Q: What is the target here, and what sequence does it have?

A: It is a DUF2383 domain-containing protein from Rhodovulum, and the stretch used may be only one domain of it.
Target sequence: MSLPISRSTAEALEAAIQSHLLLRGRLRQAVQTGRAGISPEEASAQGGCDLDRLLGGGDLAAAARGARHVREIARSHAEFHACAGRILRLVADRRVGTAERALGVELRDISNRMIAEIEALQDELKAPTGA

Q: The binder is an antibody Fv, a paired VH and VL. I write H: for heavy-chain residues and L: for light-chain ones, numbered straight along each chain; residues without a prefix belong to the target.
Starting sequences: VH: QVQLQQSDAELVKPGASVKISCKASGYTFTDHFMHWAKQKPEQGLEWIGYILPYDGSTKYNEKFKGKATLTADKSSSTAYMQLNSLTSEDSAVYFCKRGRRGHWGQGTTLTVSS VL: DIQMTQSPASLSVSVGETVTITCRASENIDDQLAWYQQKQGKSPQLLVYAANKLEDGVPSRFSGSGSGTQYSLKINSLQSEDFGSYYCQHLLELPYTFGGGTRLEIK

Structure prediction before any mutation:
Amino acid sequence: MSLPISRSTAEALEAAIQSHLLLRGRLRQAVQTGRAGISPEEASAQGGCDLDRLLGGGDLAAAARGARHVREIARSHAEFHACAGRILRLVADRRVGTAERALGVELRDISNRMIAEIEALQDELKAPTGA
Amino acid sequence: QVQLQQSDAELVKPGASVKISCKASGYTFTDHFMHWAKQKPEQGLEWIGYILPYDGSTKYNEKFKGKATLTADKSSSTAYMQLNSLTSEDSAVYFCKRGRRGHWGQGTTLTVSS
Amino acid sequence: DIQMTQSPASLSVSVGETVTITCRASENIDDQLAWYQQKQGKSPQLLVYAANKLEDGVPSRFSGSGSGTQYSLKINSLQSEDFGSYYCQHLLELPYTFGGGTRLEIK
Repeated sequence: MSLPISRSTAEALEAAIQSHLLLRGRLRQAVQTGRAGISPEEASAQGGCDLDRLLGGGDLAAAARGARHVREIARSHAEFHACAGRILRLVADRRVGTAERALGVELRDISNRMIAEIEALQDELKAPTGA
Repeated sequence: QVQLQQSDAELVKPGASVKISCKASGYTFTDHFMHWAKQKPEQGLEWIGYILPYDGSTKYNEKFKGKATLTADKSSSTAYMQLNSLTSEDSAVYFCKRGRRGHWGQGTTLTVSS
Repeated sequence: DIQMTQSPASLSVSVGETVTITCRASENIDDQLAWYQQKQGKSPQLLVYAANKLEDGVPSRFSGSGSGTQYSLKINSLQSEDFGSYYCQHLLELPYTFGGGTRLEIK
């Protein structure tokens, strides 16, 4: 199924930011409480994520004036989900200290880098070639 | 080259309505959220809401629901904020801003005076 | 709503000093915090995003730090052009609330 033609790139990128911030908050709650509302497998799976679908379609590449931000978003997105899965496995194994470090250092860096690259791509969409 | 040009200062009576404009240039207007903020003298900034011009969808700070209405005209690349039932508490400088951390308009001063 | 408490409300300092401004969020905001500078009569200008990332063109004497609910903006070796007002804003979830601001004045 192709991406909906009516959905704008700006809307899709904003939704991607929000969904990954939500997941980050769920990871923090899981580390704090020992109770996860999502499995390690679900958190590590990027294939059902709207951002992954958007990266695989033509719309994002067509909206960008170069592949650099798109490639970095794809890389950091994969890293995000891999790290999310690892964190939940550590929580399940009751390895709280290790989970806290993975969340507070590794995932933090990945998440902030991914969001910054999405925001940079949003700024690239304003490039004057369309004006 | 992104430019957000806001309408001129307004002096209005309590109970009136006003419509502040924000004309965008230098980017694809429909592809970026437009945010609005209020700044009262010596009281800082408040986020009002945003609109996506592509489809007109909006989100508001609950504090401003009923007070502010956000619209966008794609053909003129202009976002609008209408403020209703004005009181002296609505006297402020109002800004438009592109995106979560983007460029700001120059501000529009609204004075509500009896 | 997430409340942002900014301190100090004002600060009187001399050129060359180091300044720290703080923001406390009522909930964890996961680094979703921006710092703005606003000079008198002007629009706010972004200094820092994602808690610790400098916007392009911002001098390196500015730095952001913090995590969770506690965040800081530091200005090393203050310059005359740095006087003005500073605001934090969280960008975690709607509404995107601001701190109350810090007015930085020449001593």
Where does this antibody sit?

A: Mostly against helices. In the starting model, the heavy chain lies over an acidic stretch that includes E11, E14, E119 and D123, and also reaches S8 and K126 in loops. The light chain covers a more basic area around R24, R28 and R108, along with L21 and N112. All structures and binding effects discussed here are computer predictions, not measurements, so whether any of these antibodies really binds is unknown.

Q: Take the first mutant, L:D31N in CDR-L1 together with L:Y96L in CDR-L3. What happens?

A: The modelled interface deteriorates sharply, so the parent sequence stays as it is. L:D31 forms salt bridges with R24 and R108 and a hydrogen bond with N112, while L:Y96 hydrogen-bonds to Q18. Asparagine has no charge to offer the two arginines, and leucine cannot hydrogen-bond through its side chain, so either loss may contribute. The mutant's own contacts are not predicted reliably, and the pair cannot be separated here.

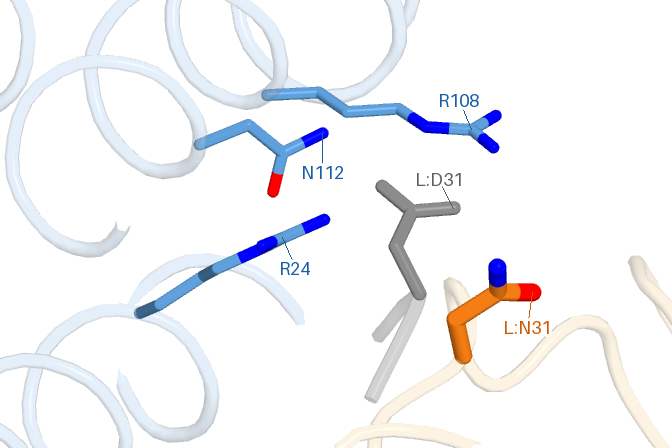
Close-up of L:D31N with target residues R24, R108 and N112; the old side chain is gray, the new one orange and the target blue. Only one of the repeated predictions is pictured each time, with dashes for its possible hydrogen bonds; only those that persist from model to model count as bonds in the text.

Q: And H:F33H, in CDR-H1?

A: Predicted binding is much weaker, and the parent sequence is kept. H:F33 lies against E11 and E14. Histidine is smaller and more polar, which probably makes it a poorer filler for this spot, though the model gives no dependable placement for it.

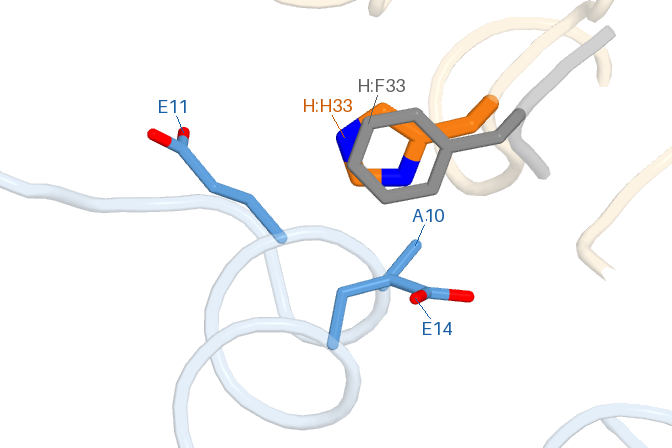
Close-up of H:F33H with target residues A10, E11 and E14.

Q: Next, H:G26Q in CDR-H1 is combined with H:R101H in CDR-H3. Does that help?

A: No, this mutant is expected to hurt binding badly, and neither mutation is carried forward. H:G26 makes only marginal contact with K126, whereas H:R101 packs against E119 and forms a salt bridge with it. Histidine is mostly uncharged at neutral pH, so a weakened ion pair is a likely factor. The share due to glutamine remains open.

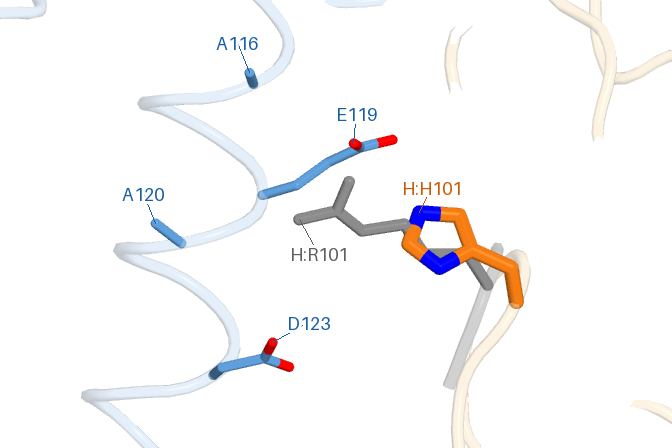
Close-up of H:R101H with target residues A116, E119, A120 and D123.

Q: What if H:R101H is paired with H:D55K in CDR-H2 instead?

A: The modelled interface deteriorates again, plainly this time, and the parent sequence stands. H:D55 sits near E11, negative beside negative, so lysine looks sensible on charge alone. Any benefit is not enough to rescue the pair, perhaps because H:R101 again gives up its full charge opposite E119. Neither new side chain has a trustworthy modelled position.

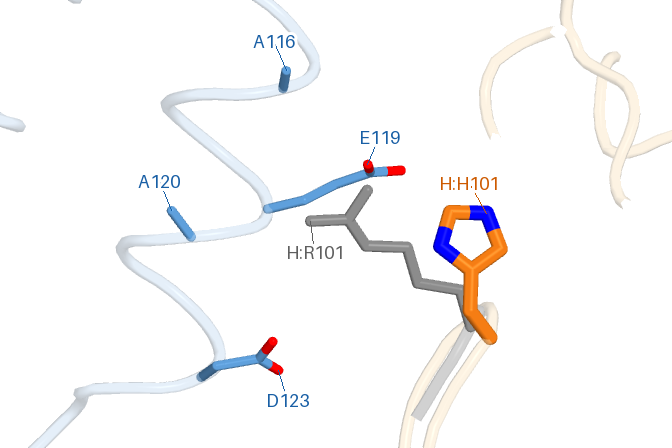
Close-up of H:R101H, from the mutant that also carries H:D55K, with target residues A116, E119, A120 and D123.

Q: Now L:D31I by itself, in CDR-L1?

A: Predicted binding is far weaker, and the parent sequence remains. With only one mutation, the effect belongs to this position. Isoleucine is nonpolar, so it can replace neither the salt bridges with R24 and R108 nor the hydrogen bond with N112.

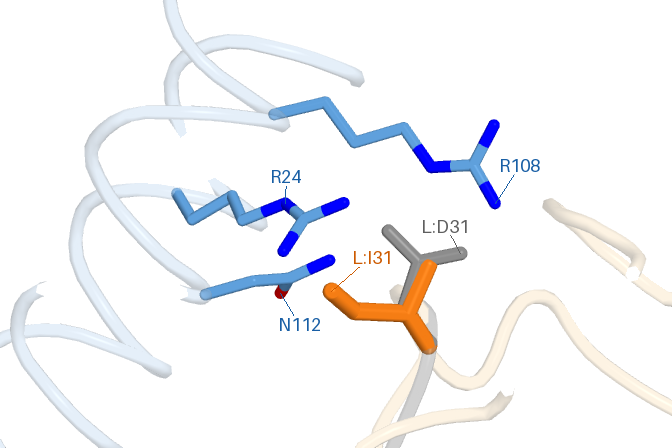
Close-up of L:D31I, laid onto the earlier design's pose, with target residues R24, R108 and N112.

Q: Suppose L:D31I is joined by L:Y96F in CDR-L3. How does that mutant do?

A: It also falls far behind the parent sequence, which is retained. L:D31I is already predicted to be very damaging alone, so this result says little about phenylalanine. L:Y96F does remove the hydroxyl, and with it the side chain's means of hydrogen-bonding to Q18.

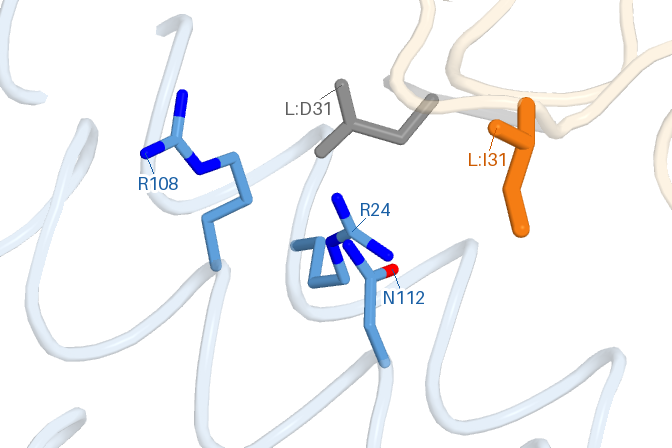
Close-up of L:D31I, from the mutant that also carries L:Y96F, with target residues R24, R108 and N112.

Q: One residue earlier in CDR-L1, what does L:D30T do?

A: It is expected to hurt a great deal, so it is dropped. L:D30 forms a salt bridge with R28, packs on R24 and hydrogen-bonds to R24 through its own backbone. Threonine has no charge, so the loss of the ion pair is the likeliest problem; the model does not show reliably which other contacts survive.

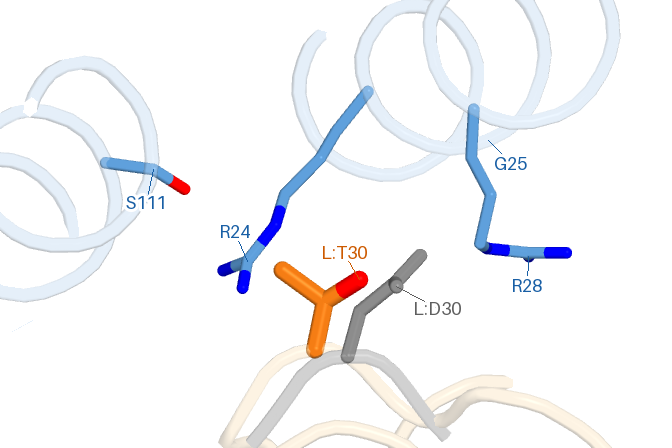
Close-up of L:D30T, laid onto the earlier design's pose, with target residues R24, G25, R28 and S111.

Q: Over to CDR-H2: H:L52G?

A: The modelled interface gets much worse, and leucine stays. H:L52 packs on E11. Glycine has no side chain with which to do that, which probably leaves the spot underfilled.

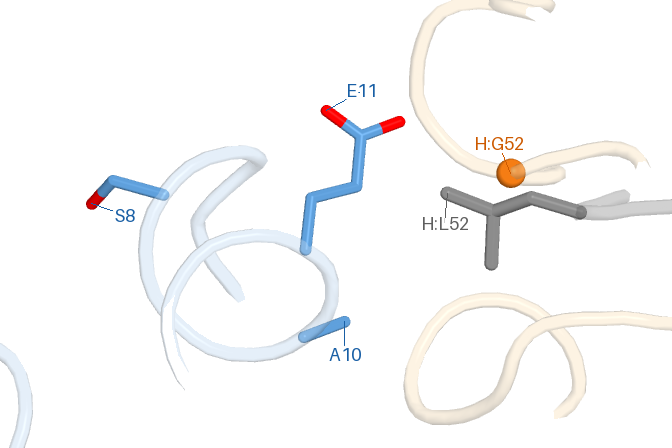
Close-up of H:L52G with target residues S8, A10 and E11.

Q: Still in CDR-H2, how does H:Y54T fare?

A: Predicted binding is weaker, a plain loss rather than a drastic one, and the parent sequence is unchanged. H:Y54 packs against R7 and S8. Threonine is much smaller and lacks the aromatic ring, so it likely covers less of this surface.

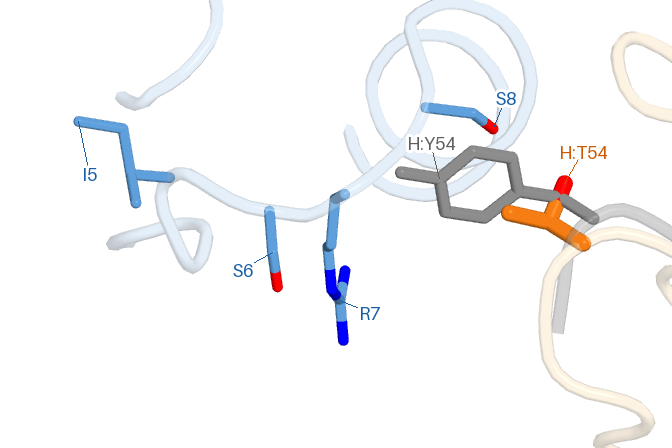
Close-up of H:Y54T with target residues I5, S6, R7 and S8.

Q: What about H:L52Y in CDR-H2 with L:Q32L in CDR-L1?

A: This mutant is predicted to bind far less well, and both mutations are discarded. H:L52 packs on E11, and L:Q32 packs on L21. Tyrosine may be too bulky for position 52, but leucine facing L21 looks reasonable on polarity. The contacts do not explain the result or show which mutation matters more.

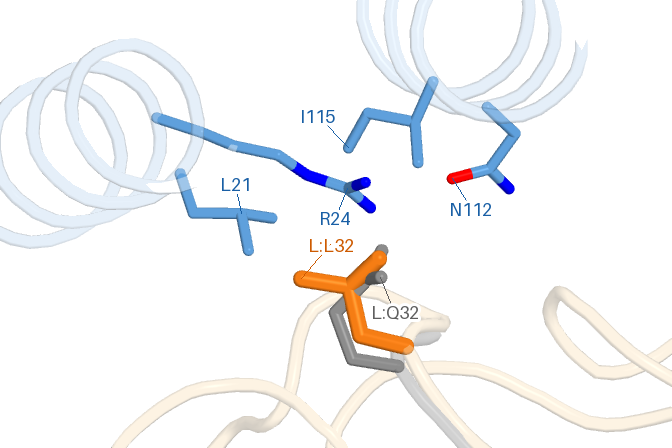
Close-up of L:Q32L, laid onto the earlier design's pose, with target residues L21, R24, N112 and I115.

Q: And H:L52E, on its own in CDR-H2?

A: A large predicted loss, so the parent sequence holds. The nonpolar leucine packing on E11 gives way to a glutamate. That puts negative charge near negative charge, and repulsion is a reasonable inference even though the new side chain's position is uncertain.

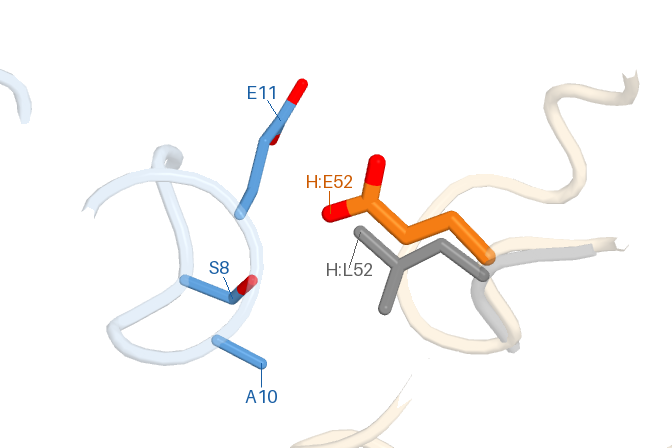
Close-up of H:L52E, laid onto the earlier design's pose, with target residues S8, A10 and E11.

Q: H:R101H has appeared twice in pairs. What does it do alone?

A: Alone, it makes the modelled interface far worse, and arginine is kept. This isolates the position: swapping the arginine that packs on and ion-pairs with E119 is predicted to be costly by itself. Oddly, the pair with H:D55K ranks less poorly than this single mutant, and the contacts do not say why.

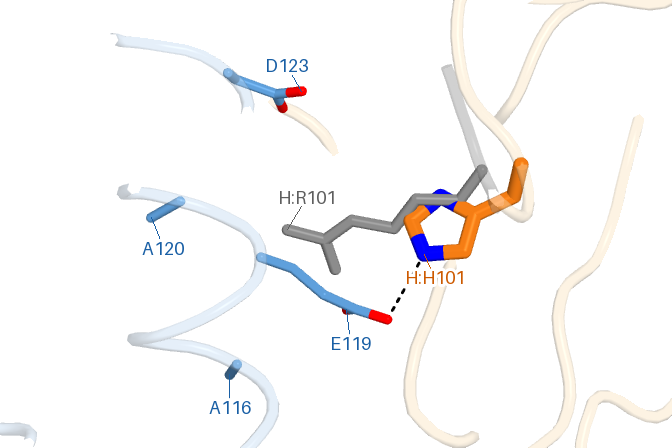
Close-up of H:R101H as a single mutation, with target residues A116, E119, A120 and D123.

Q: Consider H:L52M and H:D55S together, both in CDR-H2.

A: The modelled interface improves greatly, and both mutations enter the parent sequence. H:M52 still packs on E11, as leucine did. H:S55 now hydrogen-bonds to E11, where aspartate had placed a like charge. Removing that repulsion probably helps, but the two mutations are never separated. Elsewhere, H:H32 gains packing on D123 while H:R100 loses its packing on E14.

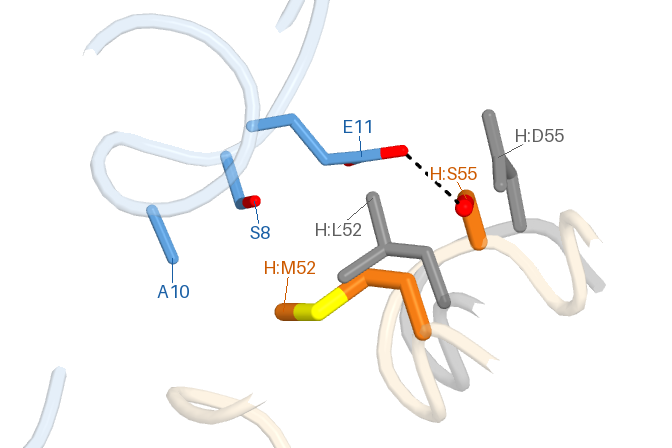
Close-up of H:L52M and H:D55S with target residues S8, A10 and E11.

Q: With those two in place, H:F33H comes up again. Is it any different?

A: It is still expected to hurt severely, and phenylalanine stays. In this parent sequence H:F33 packs on A10, E11 and E14; H:H33 keeps only E14. New contacts appear, with H:H32 on Q122, H:R100 on E14 and L:Y96 hydrogen-bonding to Q18, yet they do not compensate. The smaller, more polar ring seems a poor substitute here.

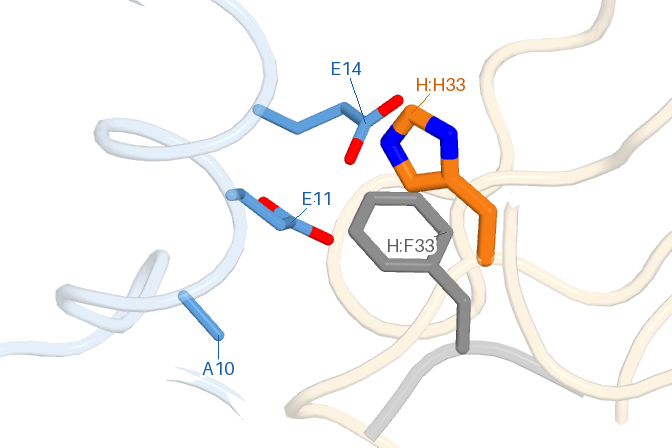
Close-up of H:F33H in the updated parent sequence, with target residues A10, E11 and E14.

Q: Back to CDR-L3, with L:Y96R as the only mutation?

A: Predicted binding is stronger, so L:Y96R joins H:L52M and H:D55S. In the current parent sequence L:Y96 hydrogen-bonds to E14; L:R96 forms a salt bridge with it instead. A positive side chain facing a glutamate is a plausible reason for the gain. The side chains of H:T28 and H:H32 also pick up hydrogen bonds to the backbone of A127 and L125.

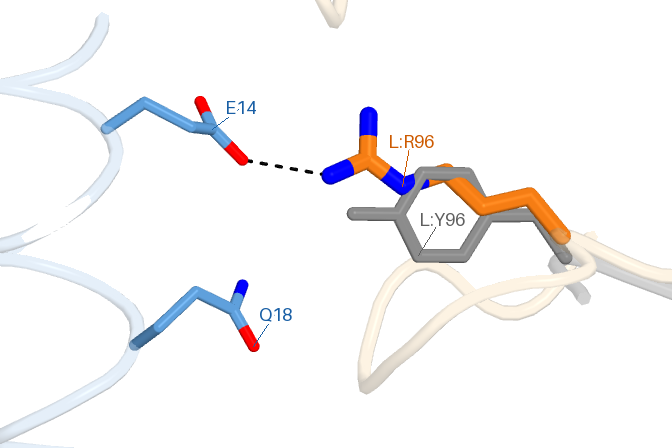
Close-up of L:Y96R with target residues E14 and Q18.

Q: Position 33 of CDR-H1 once more, now as H:F33L?

A: The mutant ranks far below the parent sequence and is not adopted. Leucine is nonpolar but has no aromatic ring, and it packs only on E14, losing A10 and E11. H:T28 and H:D31 also lose their hydrogen bonds to the backbone of A127. Fresh packing by H:T28 on P128, H:H32 on Q122 and H:R100 on E14 does not make up for this. Being greasy is apparently not enough; the size and flat ring of phenylalanine seem to matter.

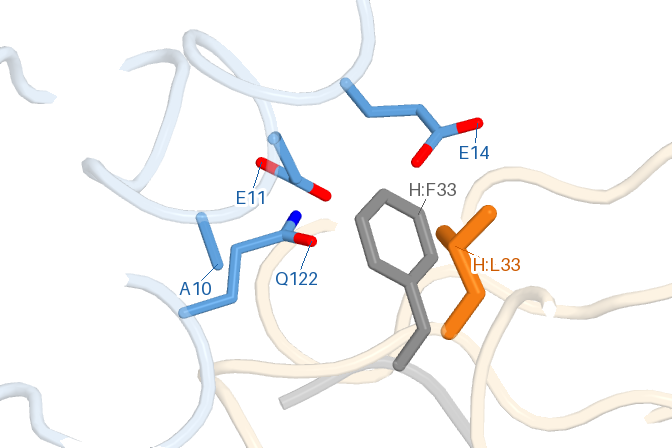
Close-up of H:F33L with target residues A10, E11, E14 and Q122.

Q: And H:D31A, also in CDR-H1?

A: It is expected to help, and it is carried forward. H:D31 hydrogen-bonds to the backbone of A127; H:A31 gives that up and packs on L125, A127 and P128. A small nonpolar side chain plausibly suits this largely nonpolar stretch better than a charged one. Nearby, H:T28 shifts its contacts from A127 to K126, and H:T30 packs on P128.

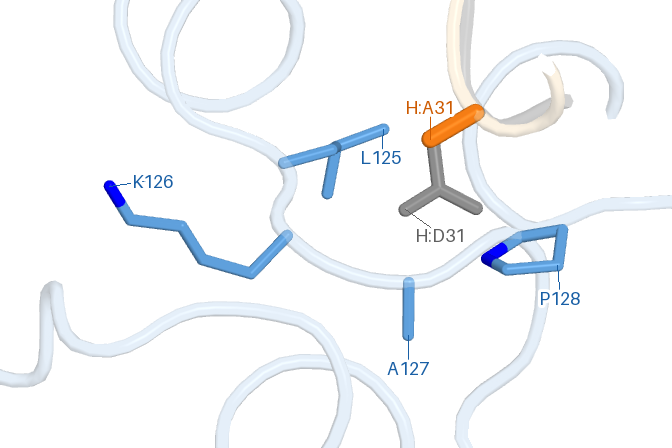
Close-up of H:D31A with target residues L125, K126, A127 and P128.

Q: Which design ends up best overall?

A: The last one, carrying H:D31A, H:L52M, H:D55S and L:Y96R. Its modelled interface is far better than that of the starting antibody.
Final sequences: VH: QVQLQQSDAELVKPGASVKISCKASGYTFTAHFMHWAKQKPEQGLEWIGYIMPYSGSTKYNEKFKGKATLTADKSSSTAYMQLNSLTSEDSAVYFCKRGRRGHWGQGTTLTVSS VL: DIQMTQSPASLSVSVGETVTITCRASENIDDQLAWYQQKQGKSPQLLVYAANKLEDGVPSRFSGSGSGTQYSLKINSLQSEDFGSYYCQHLLELPRTFGGGTRLEIK

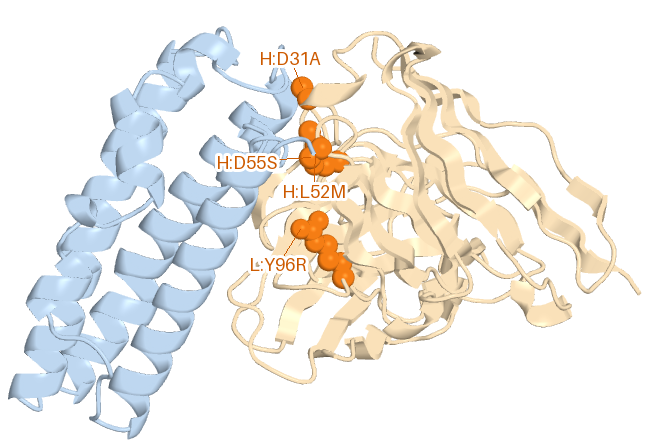
The whole final complex, with the target pale blue, the binder pale orange and the side chains that differ from the start shown as orange spheres.

Q: So what does this target want from a binder?

A: The predictions favor matching charge on both halves of the site. On the light chain, keep acids at L:D30 and L:D31 to meet R24, R28 and R108; neutral replacements do badly, including one at each position tested alone. At L:96, arginine facing E14 is favored. Leucine and phenylalanine there appear only alongside changes at L:D31, so they are not judged fairly.

On the heavy chain, keep arginine at H:101 for E119; histidine is predicted to fail there. H:R98 and H:R100 form salt bridges with D123 and with E14 and E119, but no mutation tests them. Position H:33 calls for phenylalanine against A10, E11 and E14, since both histidine and leucine lose contacts. H:Y54 benefits from its broad aromatic side chain.

Near E11, a medium-sized nonpolar residue at H:52 looks best: glycine and glutamate both do poorly alone. Methionine with serine at H:55 is strongly favored as a pair, with credit shared between them. Beside the loop at L125 to P128, a small nonpolar residue at H:31 is preferred to aspartate. Above all, avoid placing acids next to E11 or removing charges that pair with the target.